A protein surface that mixes charged and nonpolar groups asks two things of a binder: it must cover the greasy patches, and it must give nearby charges either a partner or access to water. The RNA-binding S4 domain-containing protein from Acetobacteraceae posed this problem, with arginines, a proline-containing loop, nonpolar side chains and an acidic tail sharing one site.

Target sequence: MSDYQRLDQWLYYARVAKTRSLCAAIVSKGRIRINRQVTDKPHAKLRVGDVLTLPLRPQEPIRVWRIAELGCRRGPAAEASQLYEIIQEE

Starting minibinder, 89 residues: NSVKIYKRNLRILARLADKYAKKKGLSLKELRKADKILKKAMDKVLKSQKKVAAEGGLSKELKDLYEKVENKLIYARAILKEYKIAAKQ

Predicted complex (target, then binder):
Amino acid sequence: MSDYQRLDQWLYYARVAKTRSLCAAIVSKGRIRINRQVTDKPHAKLRVGDVLTLPLRPQEPIRVWRIAELGCRRGPAAEASQLYEIIQEE
Amino acid sequence: NSVKIYKRNLRILARLADKYAKKKGLSLKELRKADKILKKAMDKVLKSQKKVAAEGGLSKELKDLYEKVENKLIYARAILKEYKIAAKQ
């Protein structure tokens, strides 16, 4: 199939926010970086191996994830966690 | 008064966020210090925001200003995090 997925759709499948609309709003605010470059396009193309920087709230730790898989549905949390690998400072 | 203190804290946070978003070549120690400085400045913003909110003084203009400064902070923190990851490799 396609080798990319819409950023807002992937975020929804990864359970970053509760709804696709909230995921799109997060992206539109310029809160998401792909491969160290900010995007404000919910339709931005996301591919396996891309690195997301997710500084969603000022008081939350910043998450840096490598895309492991593209999603096919919004499943339970355990399925969602398989879509990415956490990159640690340590 | 509380609004003036809040605006001052916002201005300070904005200047710090802009500064650290542009700085290059910081050591891991300096990057961690920058994170602490930004966190302390944000804590002051949130504390003074709470006071203004309790007095009913959070106008639309102040809410818009907060959002702009918050976006600057988030951008700076993301850059610092990415540099810290790179510095450890």

All structures were computed, and each change in binding reflects how a structure prediction model judged the interface, with nothing measured. The binder met the target mainly through its third helix. Each step was made from, and compared with, the baseline, meaning the best design up to that point.

## Step 1: positions 77 and 85

The substitutions p.Arg77Met and p.Ile85Leu, both in helix 3, were together predicted to be harmful. Binder Arg77 had hydrogen-bonded to the backbone of target Pro58 and Glu60 and rested on Ile62, while binder Ile85 had covered target Val64 and Ile87. Methionine cannot donate those hydrogen bonds, and leucine branches differently from isoleucine. The variant could not be placed reliably, and either change might have been responsible.

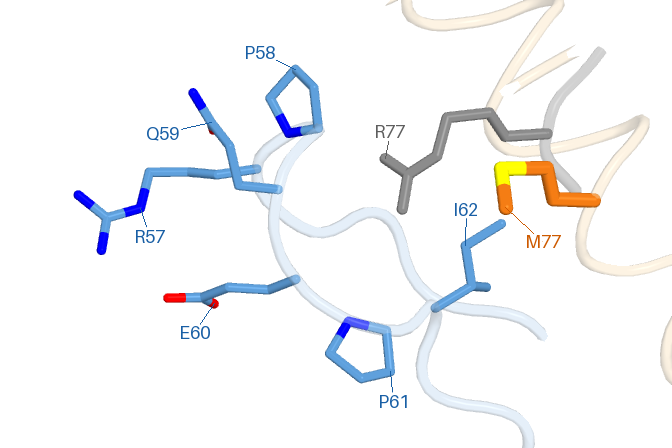
Binder p.Arg77Met beside target Pro58, Glu60 and Ile62, with the old side chain gray, the new one orange and target residues blue. Throughout, dashed lines are the polar contacts of just the one model drawn; the text counts only contacts that most of the models share.

## Step 2: positions 10 and 42

Combining p.Leu10Phe in helix 1 with p.Met42Lys in helix 2 was predicted to be harmful, and left the docking uncertain. Binder Leu10 had no consistent target contact, whereas Met42 had lain against target Pro58. A charge may suit that nonpolar ring poorly, or phenylalanine may have disturbed the binder's own fold.

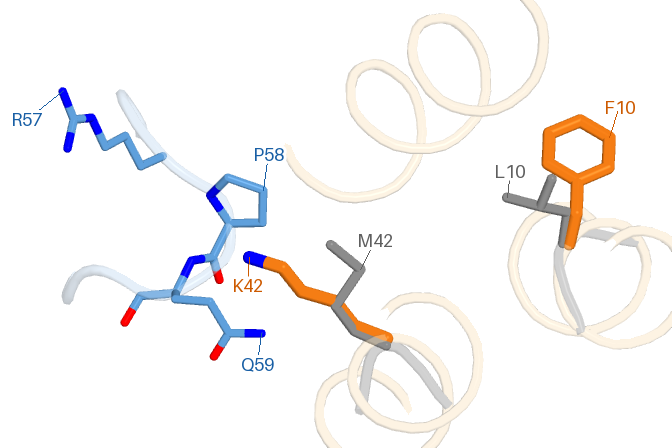
Binder p.Met42Lys and p.Leu10Phe, overlaid on the earlier pose, with target Arg57, Pro58 and Gln59.

## Step 3: position 70

On its own, p.Glu70Asp in helix 3 was predicted to be harmful. The glutamate had formed a salt bridge with target Arg31 and touched Pro58. Aspartate keeps the charge but is one methylene shorter, so reach probably mattered, although no dependable complex emerged to show it.

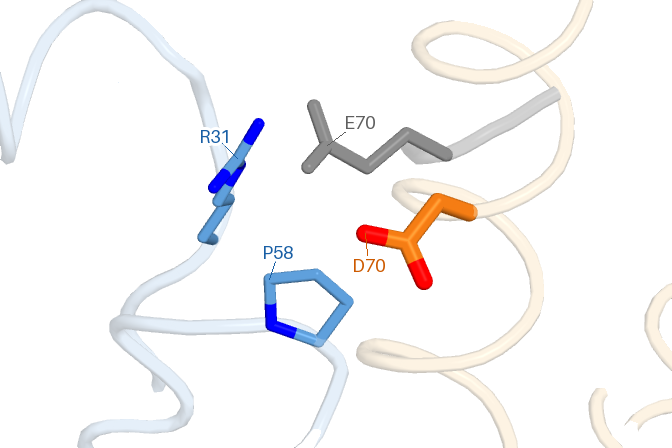
Binder p.Glu70Asp with target Arg31 and Pro58.

## Step 4: positions 32 and 70

Pairing p.Arg32Lys in helix 2 with p.Glu70Lys was also predicted to be harmful. Binder Arg32 had only grazed target Glu90, but the second substitution gave the partner of target Arg31 a positive charge. Repulsion was plausible, though the double change and uncertain placement left it unproven.

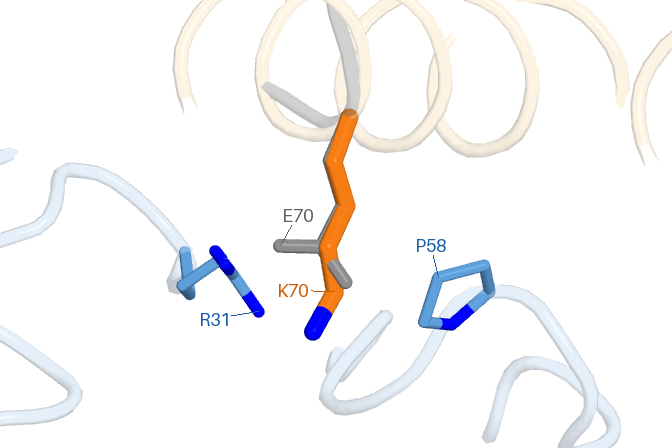
Binder p.Glu70Lys, overlaid on the earlier pose, with target Arg31 and Pro58.

## Step 5: positions 66 and 70

A harmful effect was predicted for p.Tyr66Met with p.Glu70Asp. Binder Tyr66, in helix 3, had merely brushed target Pro58. Methionine there evidently did not compensate for the shortened acid, and the arrangement of the chains was again doubtful.

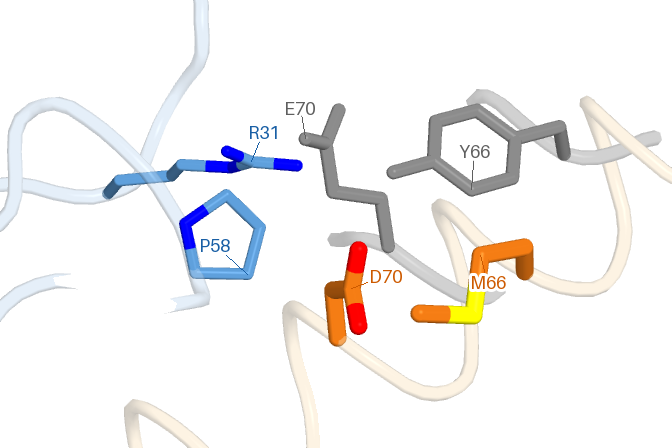
Binder p.Glu70Asp and p.Tyr66Met with target Arg31 and Pro58.

## Step 6: position 78

The single substitution p.Ala78Ser in helix 3 was predicted to be harmful. Alanine's methyl group had sat against target Pro55. The variant gave no trustworthy geometry, but a hydroxyl there might have lost water without gaining a hydrogen-bond partner.

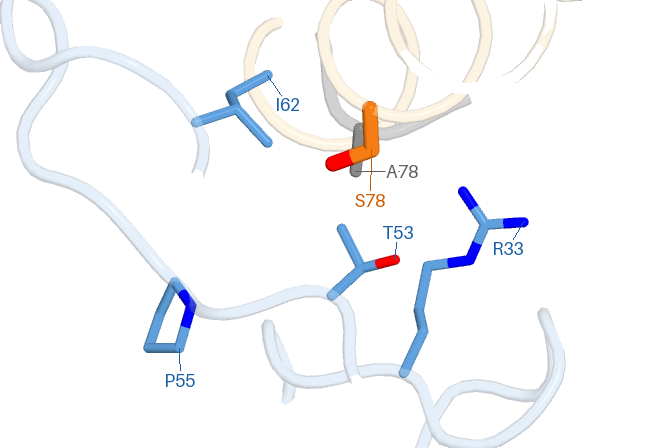
Binder p.Ala78Ser among target Arg33, Thr53, Pro55 and Ile62.

## Step 7: positions 78 and 83

Together, p.Ala78Asp and p.Tyr83Trp were predicted to be harmful, with no clear docking. Binder Tyr83, further along helix 3, had lacked a steady partner. Burying a carboxylate against target Pro55 would probably be costly, although the tryptophan's share could not be separated.

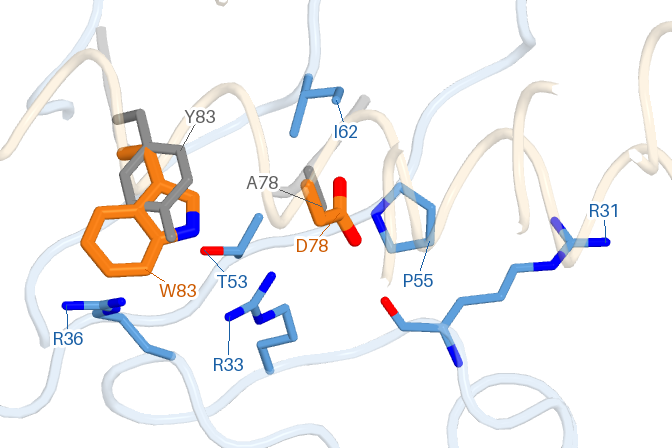
Binder p.Ala78Asp and p.Tyr83Trp with target Arg33, Arg36 and Pro55.

## Step 8: positions 85 and 88

Introducing p.Ile85Tyr and p.Lys88Tyr at the end of helix 3 was predicted to be harmful. The isoleucine had fitted against target Val64 and Ile87, and the lysine had lain along Glu89 and Glu90 of the target's tail. Aromatic bulk or the lost positive charge could explain why the binder found no settled position.

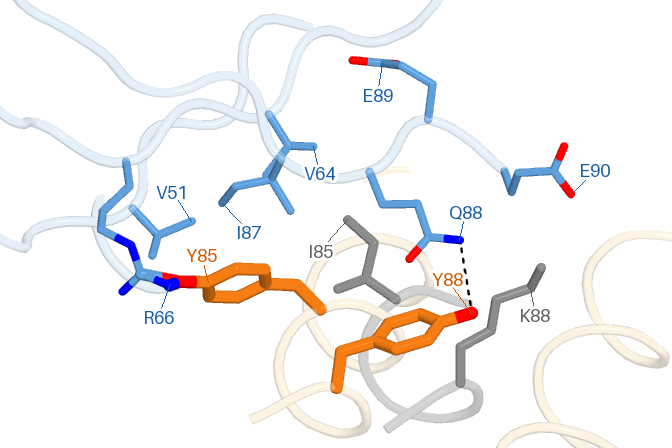
Binder p.Ile85Tyr and p.Lys88Tyr with target Val64, Ile87, Glu89 and Glu90.

## Step 9: position 78

By itself, p.Ala78Leu was predicted to be harmful, and its contacts could not be assigned. Leucine is nonpolar, like target Pro55, so size was the likely obstacle. Taken with serine and aspartate, it suggested a space for something both small and nonpolar. The starting design remained the baseline.

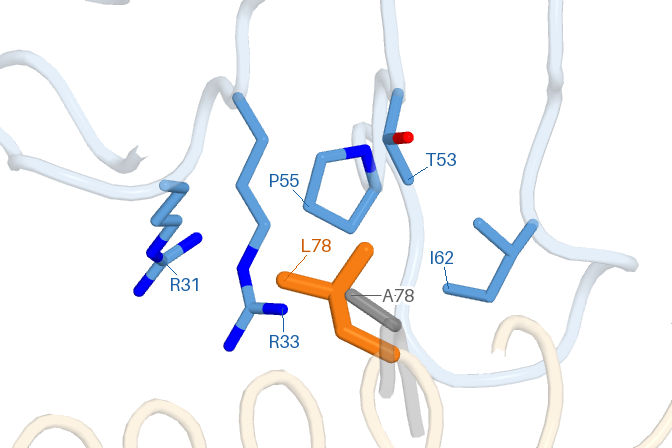
Binder p.Ala78Leu near target Thr53, Pro55 and Ile62.

## Step 10: positions 74 and 88

The helix 3 pair p.Ile74Leu and p.Lys88Gln was predicted to be very helpful, and the variant became the baseline. Binder Leu74 kept isoleucine's contacts with target Arg31, Pro55 and Pro58 and also reached Arg57. Binder Gln88 stayed against target Glu89 and Glu90, adding a hydrogen bond to the latter's backbone. Leucine favors helices and glutamine's amide suits backbone groups, so either could have contributed.

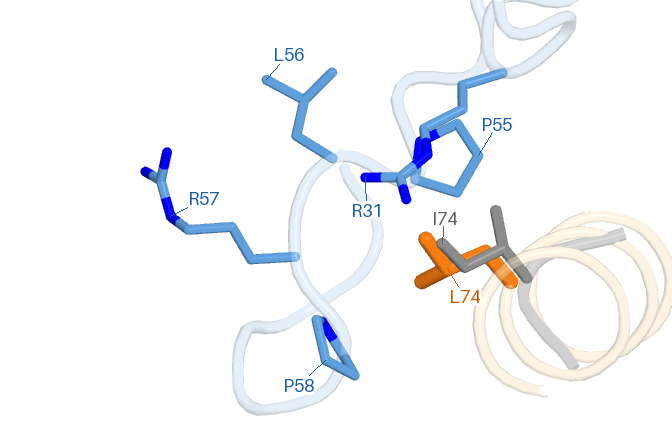
Binder p.Ile74Leu with target Arg31, Pro55, Arg57 and Pro58.

## Step 11: position 84

Next, p.Lys84Arg in helix 3 was predicted to be helpful and was carried forward. Like lysine, arginine lay against target Glu89 and formed a salt bridge, but its broad guanidinium group may have matched the carboxylate better. Elsewhere, binder Lys81 gained a hydrogen bond to the backbone of target Ile62, while binder Arg77 lost its bond to target Glu60.

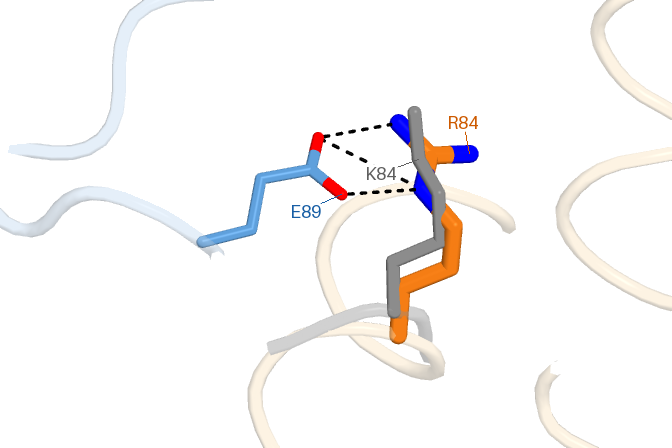
Binder p.Lys84Arg with target Glu89.

## Step 12: positions 75 and 88

The combination of p.Tyr75Asn and p.Gln88Lys was predicted to be harmless but no improvement, so the baseline stood. In helix 3, position 75 traded contact with target Val38 for a hydrogen bond to target Arg33. Binder Lys88 lacked glutamine's bond to target Glu90, while binder Arg77 regained its bond to target Glu60. Tolerance of the restored lysine hinted that binder Leu74 mattered more in step 10, though gains and losses here may have canceled.

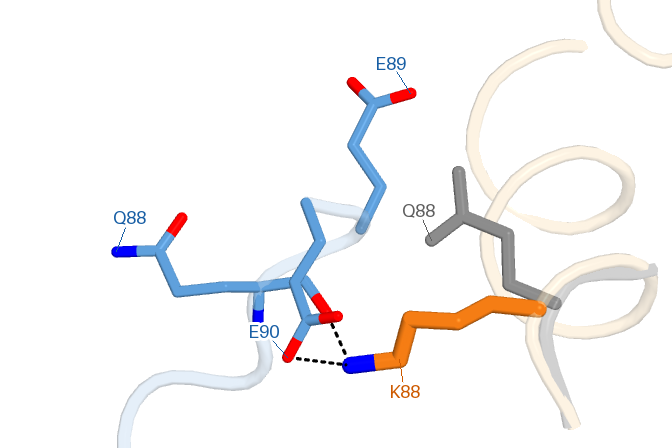
Binder p.Gln88Lys with target Glu89 and Glu90.

## Step 13: position 85

Alone, p.Ile85Arg was predicted to be very harmful and was discarded. It put a long, charged side chain where isoleucine had covered target Val64 and Ile87, and no credible complex resulted. Since variants carrying leucine or tyrosine here had also fared worse, albeit with second changes, shape may have mattered alongside hydrophobicity.

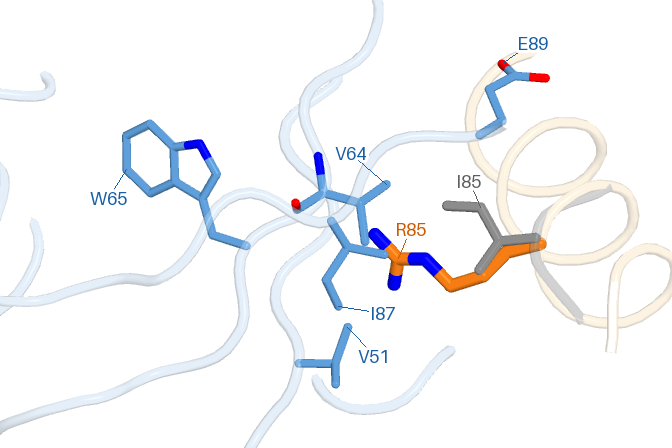
Binder p.Ile85Arg, overlaid on the earlier pose, with target Val64 and Ile87.

## Step 14: position 73

A helpful effect was predicted for p.Leu73Tyr in helix 3, which joined the baseline. Leucine had scarcely reached target Pro58, whereas tyrosine lay against it and hydrogen-bonded to its backbone. Aromatic rings often pair well with proline. This apparently outweighed the loss of binder Leu74's contacts with target Arg57 and Pro58, and of binder Arg77's hydrogen bond to that proline.

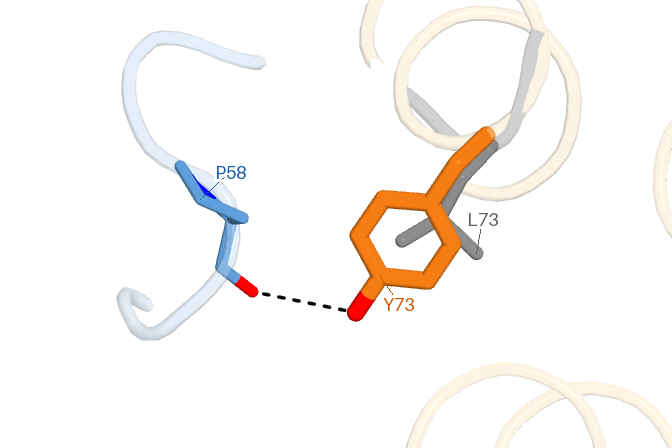
Binder p.Leu73Tyr with target Pro58.

## Step 15: position 77

Tested singly, p.Arg77Met was predicted to be harmless, without benefit, and was not kept. The arginine by now only rested on target Ile62, which methionine touched faintly. Binder Tyr73 lost its hydrogen bond to target Pro58, while binder Leu74 regained contact with it. Because the arginine's backbone bonds were already gone, this result could not settle the cause in step 1.

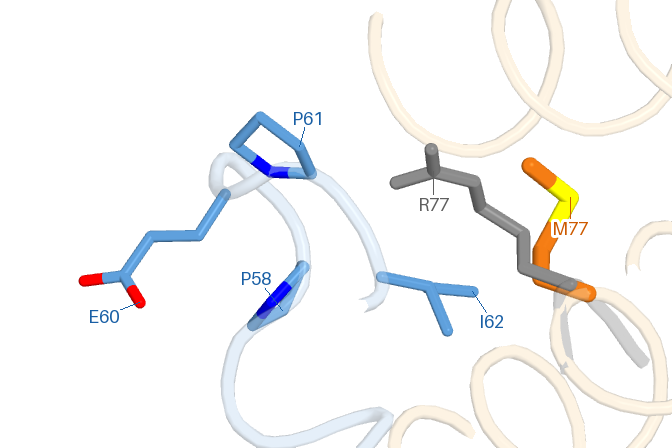
Binder p.Arg77Met with target Pro58, Glu60 and Ile62.

## Step 16: position 43

The charge reversal p.Asp43Lys in helix 2 was predicted to be harmless, leaving the baseline unchanged. Neither side chain engaged the target consistently, which probably explained the indifference.

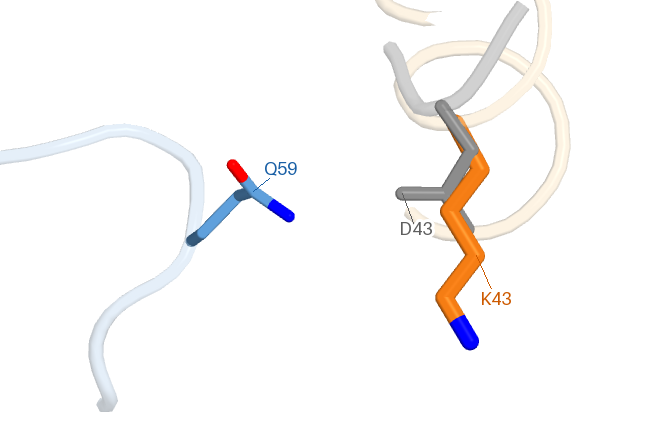
Binder p.Asp43Lys with target Gln59.

## The resulting design

The best design was that of step 14, carrying p.Leu73Tyr, p.Ile74Leu, p.Lys84Arg and p.Lys88Gln. Its interface was modelled confidently, and its predicted binding was far better than at the start.

Final sequence: NSVKIYKRNLRILARLADKYAKKKGLSLKELRKADKILKKAMDKVLKSQKKVAAEGGLSKELKDLYEKVENKYLYARAILKEYRIAAQQ

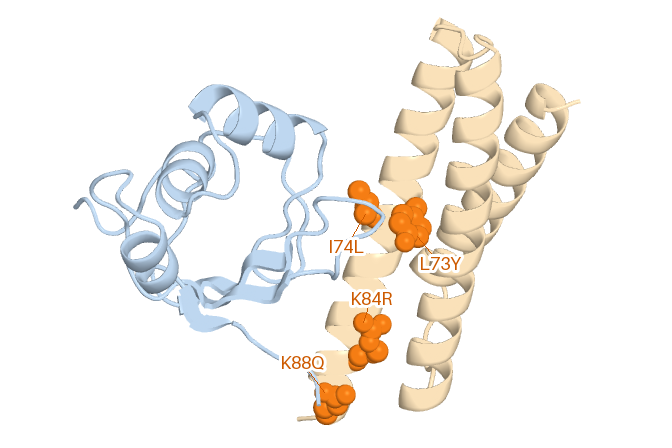
The final complex, with the target pale blue, the binder pale orange and side chains that differ from the start as orange spheres.

Against this target, the predictions favored a helix whose chemistry changed along its length. Facing the target's arginines, they favored glutamates: binder Glu70, assisted by Asn71, met target Arg31, and binder Glu82, which was never varied, met target Arg33 and Arg36. Around the target's prolines, they favored tyrosine at binder position 73, probably leucine at 74, and alanine at 78, with Met42 lending contact from helix 2. Binder Ile85 suited target Val64 and Ile87. At the acidic tail, binder Lys81 and Arg84 paired with target Glu89, and binder Gln88 bonded to the backbone of target Glu90.

Binder position 43 and, in the final setting, position 77 tolerated the changes tried. The predictions argued against shortening or reversing the acid at 70, adding bulk or polarity at 78, and especially placing a positive charge at 85.